Designing a minibinder against the Holliday junction resolvase RecU

A tryptophan stands out on one strand of the target, the Holliday junction resolvase RecU from Clostridiaceae. Around it lie tyrosines and aliphatic side chains, with lysines toward the edge of the site. The binder is a minibinder of 63 residues with two helices. Every structure and binding effect described here is computed, not measured.

The target sequence is: MAKNQGKRFEEDFKSSMPDYCWAYRLRDSAGTWQGGENTRFTPSNICDFIVLANKNMYLLELKTIEGTSLPFSCIRENQVKELSKIDKSNIKPVFVINFRKRERTYMVAAKKVKEFIDKAERKSIPIAWCKENGIEIEGIKKRTRFRYKLDGVLL

The starting design is: MTKEQLKTLNEIVRDTAFAVIDLPLLVADSKGDKEAYRRLDDALDKLMEVFFTLSEIYKEAKN

Computed backbone of the complex, before any changes:
Amino acid sequence: MAKNQGKRFEEDFKSSMPDYCWAYRLRDSAGTWQGGENTRFTPSNICDFIVLANKNMYLLELKTIEGTSLPFSCIRENQVKELSKIDKSNIKPVFVINFRKRERTYMVAAKKVKEFIDKAERKSIPIAWCKENGIEIEGIKKRTRFRYKLDGVLL
Amino acid sequence: MTKEQLKTLNEIVRDTAFAVIDLPLLVADSKGDKEAYRRLDDALDKLMEVFFTLSEIYKEAKN
Repeated sequence: MAKNQGKRFEEDFKSSMPDYCWAYRLRDSAGTWQGGENTRFTPSNICDFIVLANKNMYLLELKTIEGTSLPFSCIRENQVKELSKIDKSNIKPVFVINFRKRERTYMVAAKKVKEFIDKAERKSIPIAWCKENGIEIEGIKKRTRFRYKLDGVLL
Repeated sequence: MTKEQLKTLNEIVRDTAFAVIDLPLLVADSKGDKEAYRRLDDALDKLMEVFFTLSEIYKEAKN
């Protein structure tokens, strides 16, 4: 039986990190604790990854879905609110939205996601909007897994 | 650098990254207090520089 599709996407994404990046997966599920009893510091659980690419820090929230629209119910309200507050040019809070059946992946600024949610008459983010408002991340299919071309996107 | 030192360095980089997540949020929340905002924003710049430096030391030592 296949494992959690969200975990598979995160694994493929992490293994696709360019050598010039420092990347760390934050503990956000699955019962693995970085901030348990043995640490003095427990960070906010606001995103899935921190990536340092050159002099830019990316705060990445990863979403993967089978359909062609990401339901708002898949997006934690506090998460998008807090990420959208950050106004520092070298800190880039983004959503990475993976549409599995279409094999398309987009990186979209958290502020644009929040703006869409605040103004939308619908309750989901359609793939067409992601194409218009984000940056596409190329995915190369390797049998059953993907390699994502992140060089040139995480700058 | 030994394997153990490299592991310790990476743990320090990770711990620095944990602080870097929360400080930008505090800076954003402090915009209504002009003096606090200025001081916290400056502190964030310095923390980011430390984070950059440590991550580069780790990356170079790993090679």

Each trial edits the incumbent, the best design so far, and is compared with it. Edits always refer to binder positions.

How does I21W change binding, given that Ile21 in the first helix nestles among target Leu26, Ile46, Ile50 and Leu59? It is predicted to erode binding, so the starting design remains the incumbent. The tryptophan keeps only Ile46, and binder Val20 loses target Met57. The broad ring probably fits poorly among side chains that accommodate a compact isoleucine.

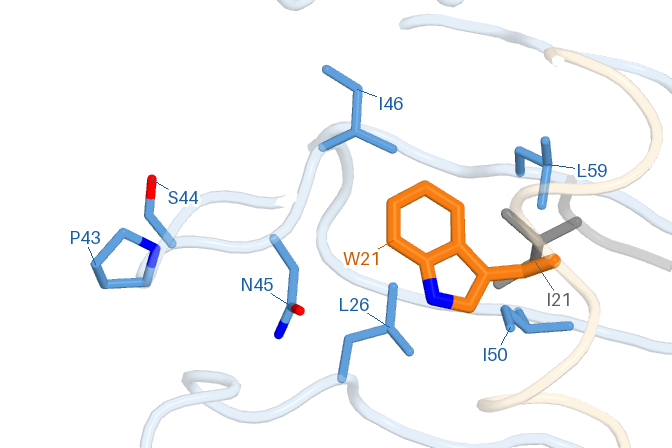
I21W is shown with the old side chain in gray, the new one in orange, and target residues including Leu26, Ile46, Ile50 and Leu59 in blue. These views use one predicted model apiece and draw its polar contacts as dashes; the text counts only contacts that most of the models share.

Also in the first helix, Ala19 has no lasting contact with the target, while Ala28 rests against target Lys85. Is A19K+A28I expected to increase affinity? No, a decrease is expected, and the pair is dropped. Lys19 finds no steady partner, Ile28 only grazes target Lys85 and Asp87, and binder Asp29 loses its salt bridge to Lys85. New contacts from binder Phe18 and Leu25 to target Trp33 and Phe41 do not compensate. Crowding at position 28 is plausible, but neither edit is tested alone.

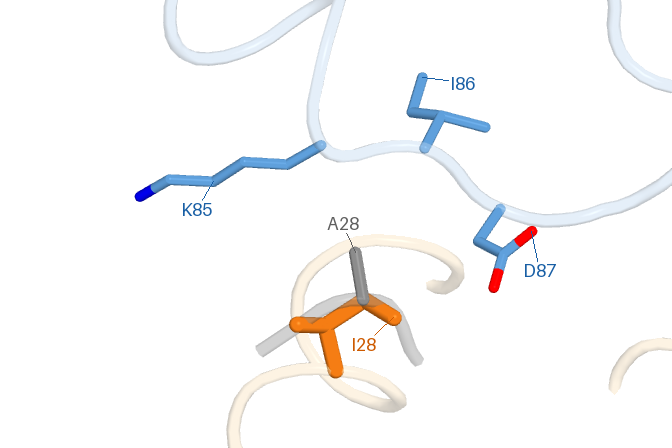
A28I is shown beside target Lys85, Ile86 and Asp87.

Which way does binding move with F18M, which replaces a first-helix ring lying against target Tyr24, Leu26, Phe41 and Pro43? No real change is predicted, and Phe18 stays. Methionine keeps Tyr24 and Leu26 but gives up the other two, suggesting that a flexible hydrophobic chain can do the essential work here.

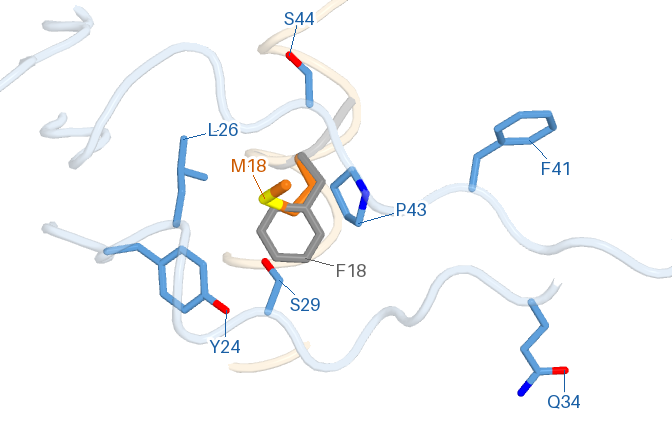
F18M appears with target Tyr24, Leu26, Phe41 and Pro43.

Val20 in the first helix leans on target Met57. What does V20Y do to binding? It weakens predicted binding and is set aside. The tyrosine keeps Met57 and reaches target Ile91, but binder Met48 loses its own contact with Ile91. The larger, more polar side chain may simply displace a useful neighbor.

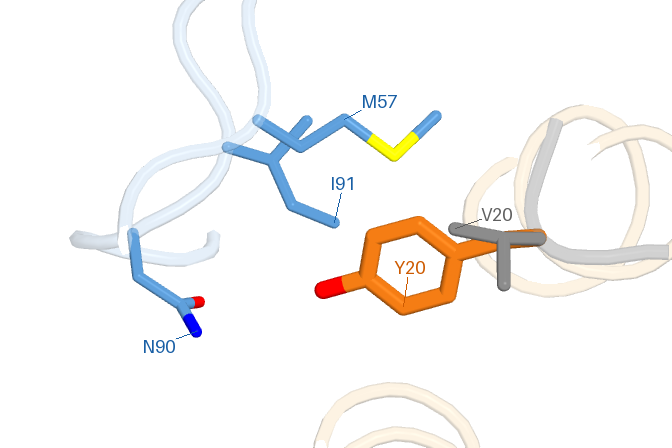
V20Y is drawn with target Met57, Asn90 and Ile91.

Should R14Y raise affinity, where Arg14 of the first helix lies along target Trp22 and Tyr24? No, little change is expected, and the incumbent stands. Tyr14 touches only Tyr24. Binder Asn10, Val13 and Ala17 lose target Trp22, while binder Val13 and Phe51 gain Tyr24 and binder Phe18 gains target Trp33. These gains and losses may roughly cancel.

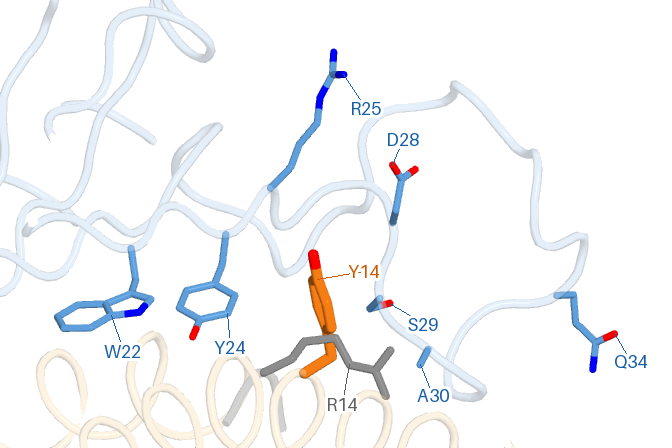
R14Y is shown with target residues including Trp22 and Tyr24.

In the second helix, Phe51 contacts target Trp22, Leu52 and Met57, and Lys62 has no steady partner. In which direction does F51N+K62R take binding? Upward: predicted binding improves, and this variant becomes the incumbent. Asn51 only brushes Leu52 and Met57, while Arg62 hydrogen bonds to the backbone of target Asp19. Binder Met48, Phe52 and Lys59 gain contacts with target Asn90, Asn56 and Trp22, respectively. Removing the ring may let the helix settle, and arginine offers several hydrogen bond donors, but the credit cannot be divided between the edits.

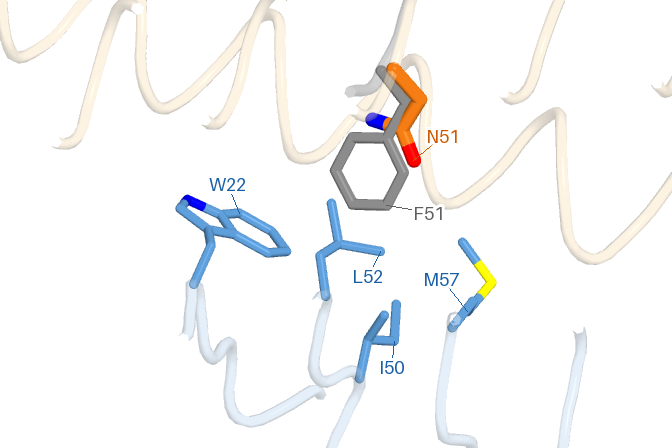
F51N is seen with target Trp22, Ile50, Leu52 and Met57.

Val13 in the first helix and Ser55 in the second both touch target Trp22. How does V13F+S55L affect binding? It erodes computed binding, and neither edit is kept. Both new side chains reach target Leu52, and Phe13 retains Trp22. However, binder Arg14, Ala17 and Phe18 lose target Trp22, Ile50 and Leu26, respectively, and binder Asp29 comes close to the like-charged target Glu82. The combined bulk may shift the first helix, at a cost that its few new contacts do not repay.

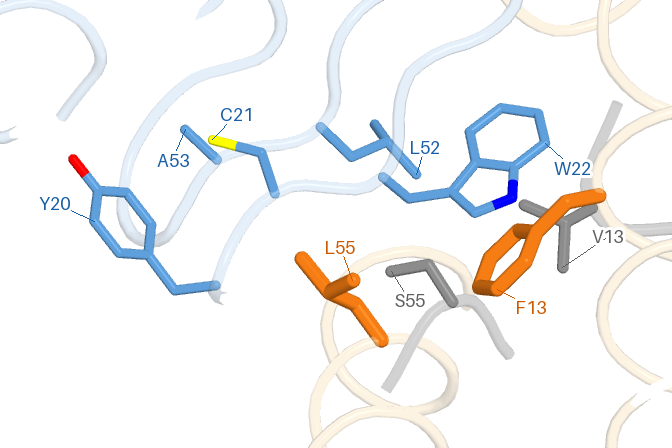
V13F+S55L is shown with target Tyr20, Trp22 and Leu52.

Is A17S likely to strengthen binding, with Ala17 in the first helix now sitting against target Ile50? No change is expected, so alanine remains. Serine makes the same contact, and is presumably small enough for its added hydroxyl to be tolerated.

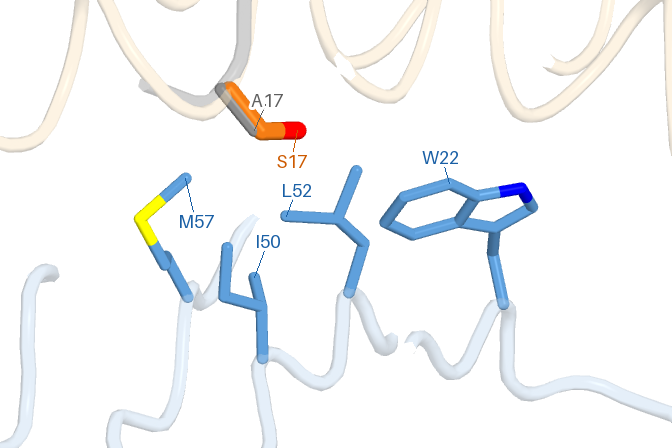
A17S appears beside target Trp22, Ile50, Leu52 and Met57.

Asn10 in the first helix hydrogen bonds to target Trp22. Which way does N10L move binding? Sharply downward: predicted binding is far worse, and Asn10 is retained. Leucine scarcely reaches Trp22, and its side chain cannot form a hydrogen bond. Binder Lys59 also loses target Tyr20, although binder Lys31 gains a salt bridge to target Asp87. The polar link probably helps position this incumbent, though R14Y loses it without penalty in the starting design, where other packing forms.

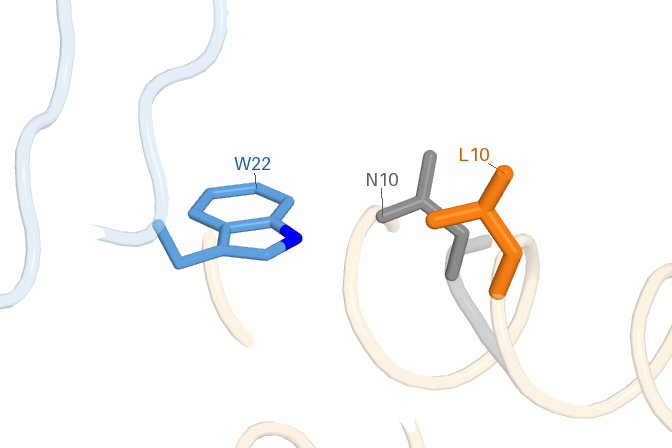
N10L is drawn next to target Trp22.

What happens to binding with F52Y, which adds a hydroxyl to a second-helix ring touching target Leu52, Lys55 and Asn56? Predicted binding stays much as it is, and so does the incumbent. Tyr52 contacts target Asn54 and Lys55. The first helix gains contacts with target Pro43 and Ser44, while binder Arg62 loses its bond to target Asp19, in what looks like an even trade.

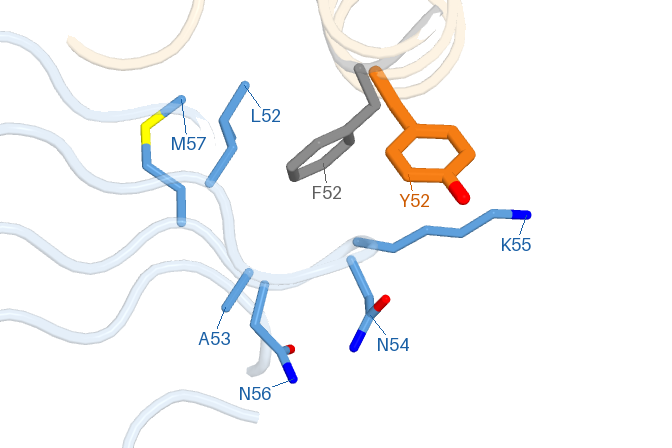
F52Y is shown along the target stretch from Leu52 to Met57.

Lys59 in the second helix hydrogen bonds to the backbone of target Tyr20 and lies against target Tyr20, Cys21 and Trp22. Is K59V expected to increase affinity? Yes, an increase is expected, and K59V joins F51N+K62R in the incumbent. Valine gives up the hydrogen bond and Cys21 but keeps both aromatic partners. Binder Ile21, Met48 and Ser55 gain target Met57, Lys88 and Leu52, respectively. A short nonpolar group may suit the two rings better than a long charged one, allowing a closer fit elsewhere.

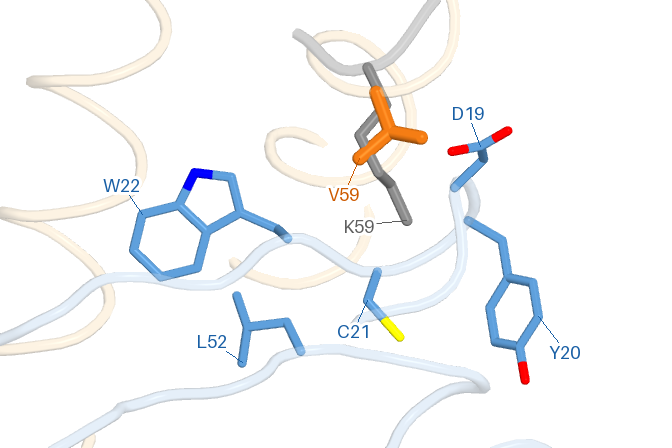
K59V appears with target Asp19, Tyr20, Cys21 and Trp22.

How does A17S change binding in this new incumbent, where Ala17 still meets target Ile50? It leaves predicted binding as is and is not adopted. Serine again keeps Ile50, though binder Ile21 loses target Met57. Either small residue seems adequate.

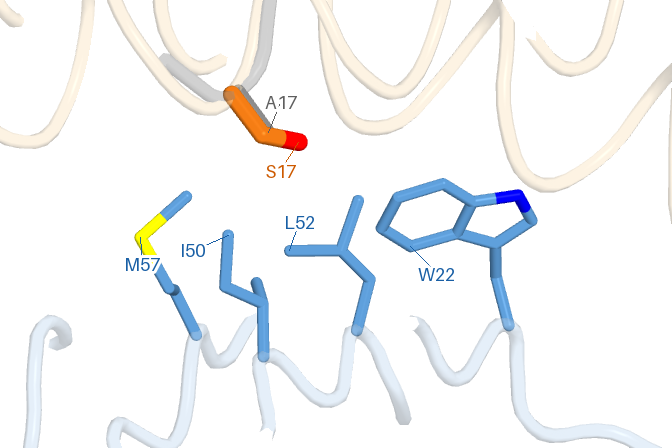
A17S is drawn with target Trp22, Ile50, Leu52 and Met57.

Along the second helix, Met48 touches target Lys88, Asn90 and Ile91, and Val59 touches target Tyr20 and Trp22. Where does M48W+V59S send binding? Steeply downward in the prediction, so both edits are discarded. Trp48 keeps Asn90 but trades Lys88 and Ile91 for target Lys55, Asn56 and Met57, while Ser59 only skims the target from Asp19 to Trp22. Binder Glu56 loses a salt bridge to target Lys55, and binder Asn63 loses a hydrogen bond to the Asp19 backbone. Extra bulk at one position and lost nonpolar contact at the other could both unseat the helix, and this trial cannot separate them.

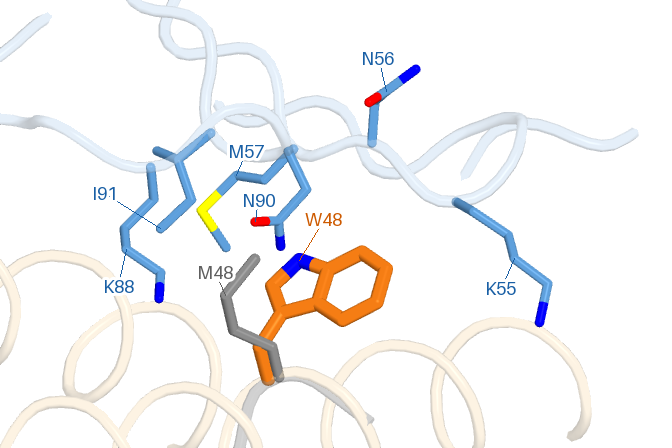
M48W is shown among target Lys55, Asn56, Met57, Lys88, Asn90 and Ile91.

What is the effect of R14K on binding, given that Arg14 rests on target Trp22 and Tyr24? Computed binding is about the same, and arginine stays. Lysine reaches both rings, which suggests that the guanidinium group of arginine is dispensable here.

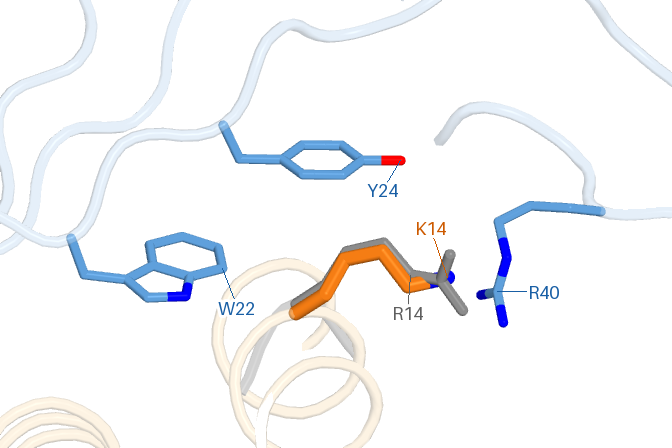
R14K is seen with target Trp22, Tyr24 and Arg40.

Would V13I+R14K increase affinity, when both first-helix residues touch target Trp22 and Arg14 also touches target Tyr24? No, the expected affinity hardly changes, and the incumbent holds. Ile13 and Lys14 preserve the same contacts. As R14K alone is neutral, the extra carbon at position 13 appears tolerated but unhelpful.

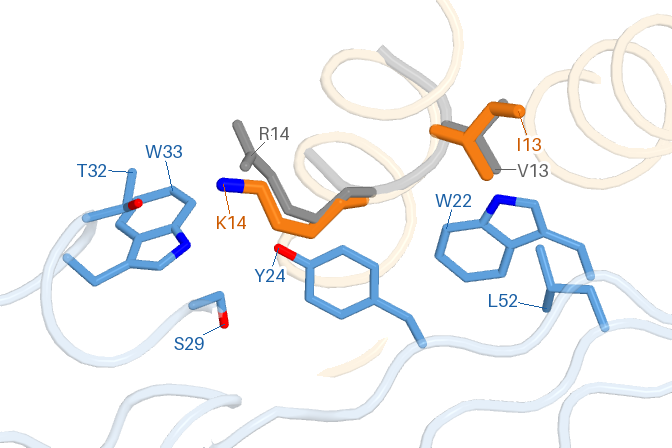
V13I+R14K is shown with target residues including Trp22, Tyr24 and Leu52.

Glu56 in the second helix forms a salt bridge with target Lys55. Which way does E56L shift binding? Neither way, by prediction, and Glu56 remains. Leucine makes no lasting target contact. The bridge probably contributes little, as is common when water competes for both charges.

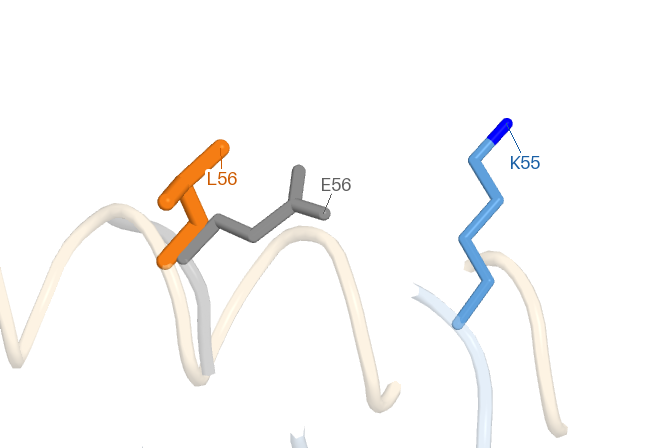
E56L is drawn beside target Lys55.

Pro24 sits within the first helix, against target Ile86. How does P24A alter binding? It boosts predicted binding and is carried into the incumbent. Alanine touches the same Ile86, so the contacts do not explain the gain. A likely cause lies in the backbone: proline lacks the amide hydrogen needed for regular helical bonding, whereas alanine strongly favors a helix.

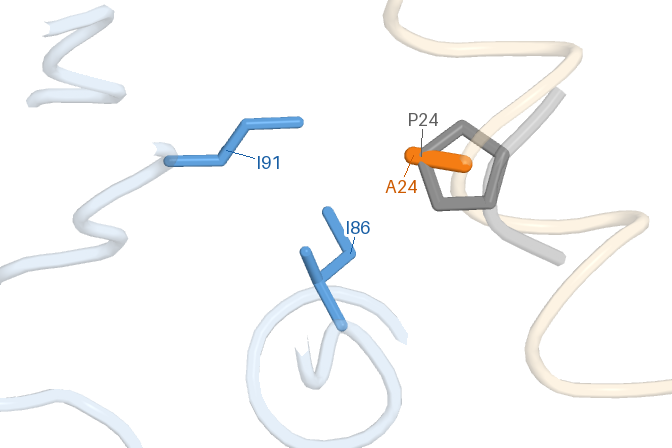
P24A appears with target Ile86 and Ile91.

Is S55A expected to improve affinity, where Ser55 of the second helix meets target Trp22 and Leu52? No, no change is expected, and serine is kept. Alanine holds both contacts, and binder Phe18 picks up target Ser44. Small size seems to matter more here than the hydroxyl.

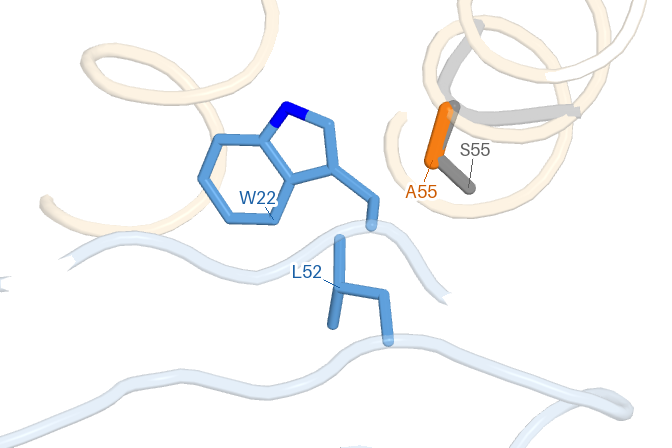
S55A is shown with target Trp22 and Leu52.

With Ala24 in place, Val13 still touches target Trp22, and Arg14 both Trp22 and Tyr24. In which direction does V13I+R14K move binding now? There is no directional change in the prediction, and the pair is not adopted. The contacts again persist, as might be expected of such similar side chains.

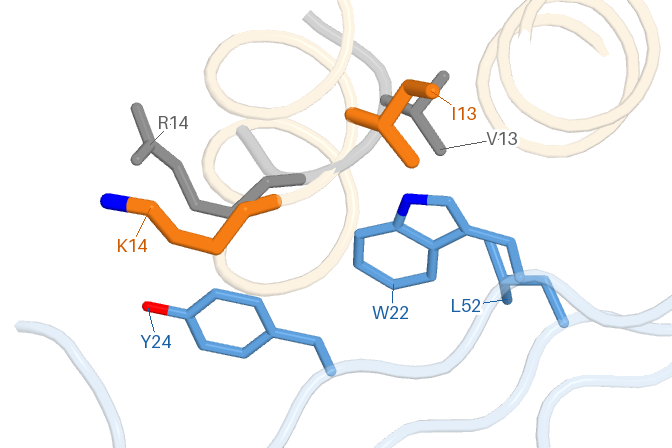
V13I+R14K is drawn with target Trp22, Tyr24 and Leu52.

The best design overall carries P24A+F51N+K59V+K62R and is predicted to bind far better than the starting design, with a confidently modelled interface. Its sequence is: MTKEQLKTLNEIVRDTAFAVIDLALLVADSKGDKEAYRRLDDALDKLMEVNFTLSEIYVEARN

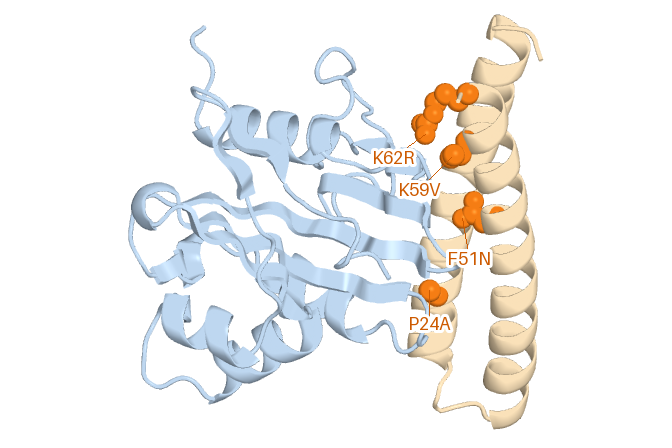
The whole final complex is shown with the target in pale blue, the binder in pale orange, and the side chains that differ from the start as orange spheres.

What, then, does this target want from a binder? Around target Trp22, the predictions favor a hydrogen bonding asparagine at binder position 10, valine or isoleucine at 13, and a small residue at 55, with binder Tyr58 also against the ring. Position 14 accepts arginine, lysine or tyrosine. Valine is favored over lysine at 59, beside target Tyr20 and Trp22. Asparagine at 51 and arginine at 62 are favored as a pair, with the arginine bonding to the backbone of target Asp19 and Cys21.

Along the hydrophobic part of the site, the predictions favor alanine or serine at binder position 17, phenylalanine or methionine at 18, compact aliphatic side chains at 20 and 21, and helix-forming alanine at 24. Binder Met48 covers target Ile91, and position 52 takes phenylalanine or tyrosine. At the edge, binder Asp29 pairs with target Lys85, binder Lys31 with target Asp87, and binder Asp41 and Asp45 with target Lys88. None of these charged residues is edited directly, and the bridge from binder Glu56 appears dispensable.

The predictions argue against large rings at 20 and 21, leucine at 10, proline at 24, and the pairs A19K+A28I, V13F+S55L and especially M48W+V59S. On the whole, they favor modest side chains that let both helices lie against the target over added bulk.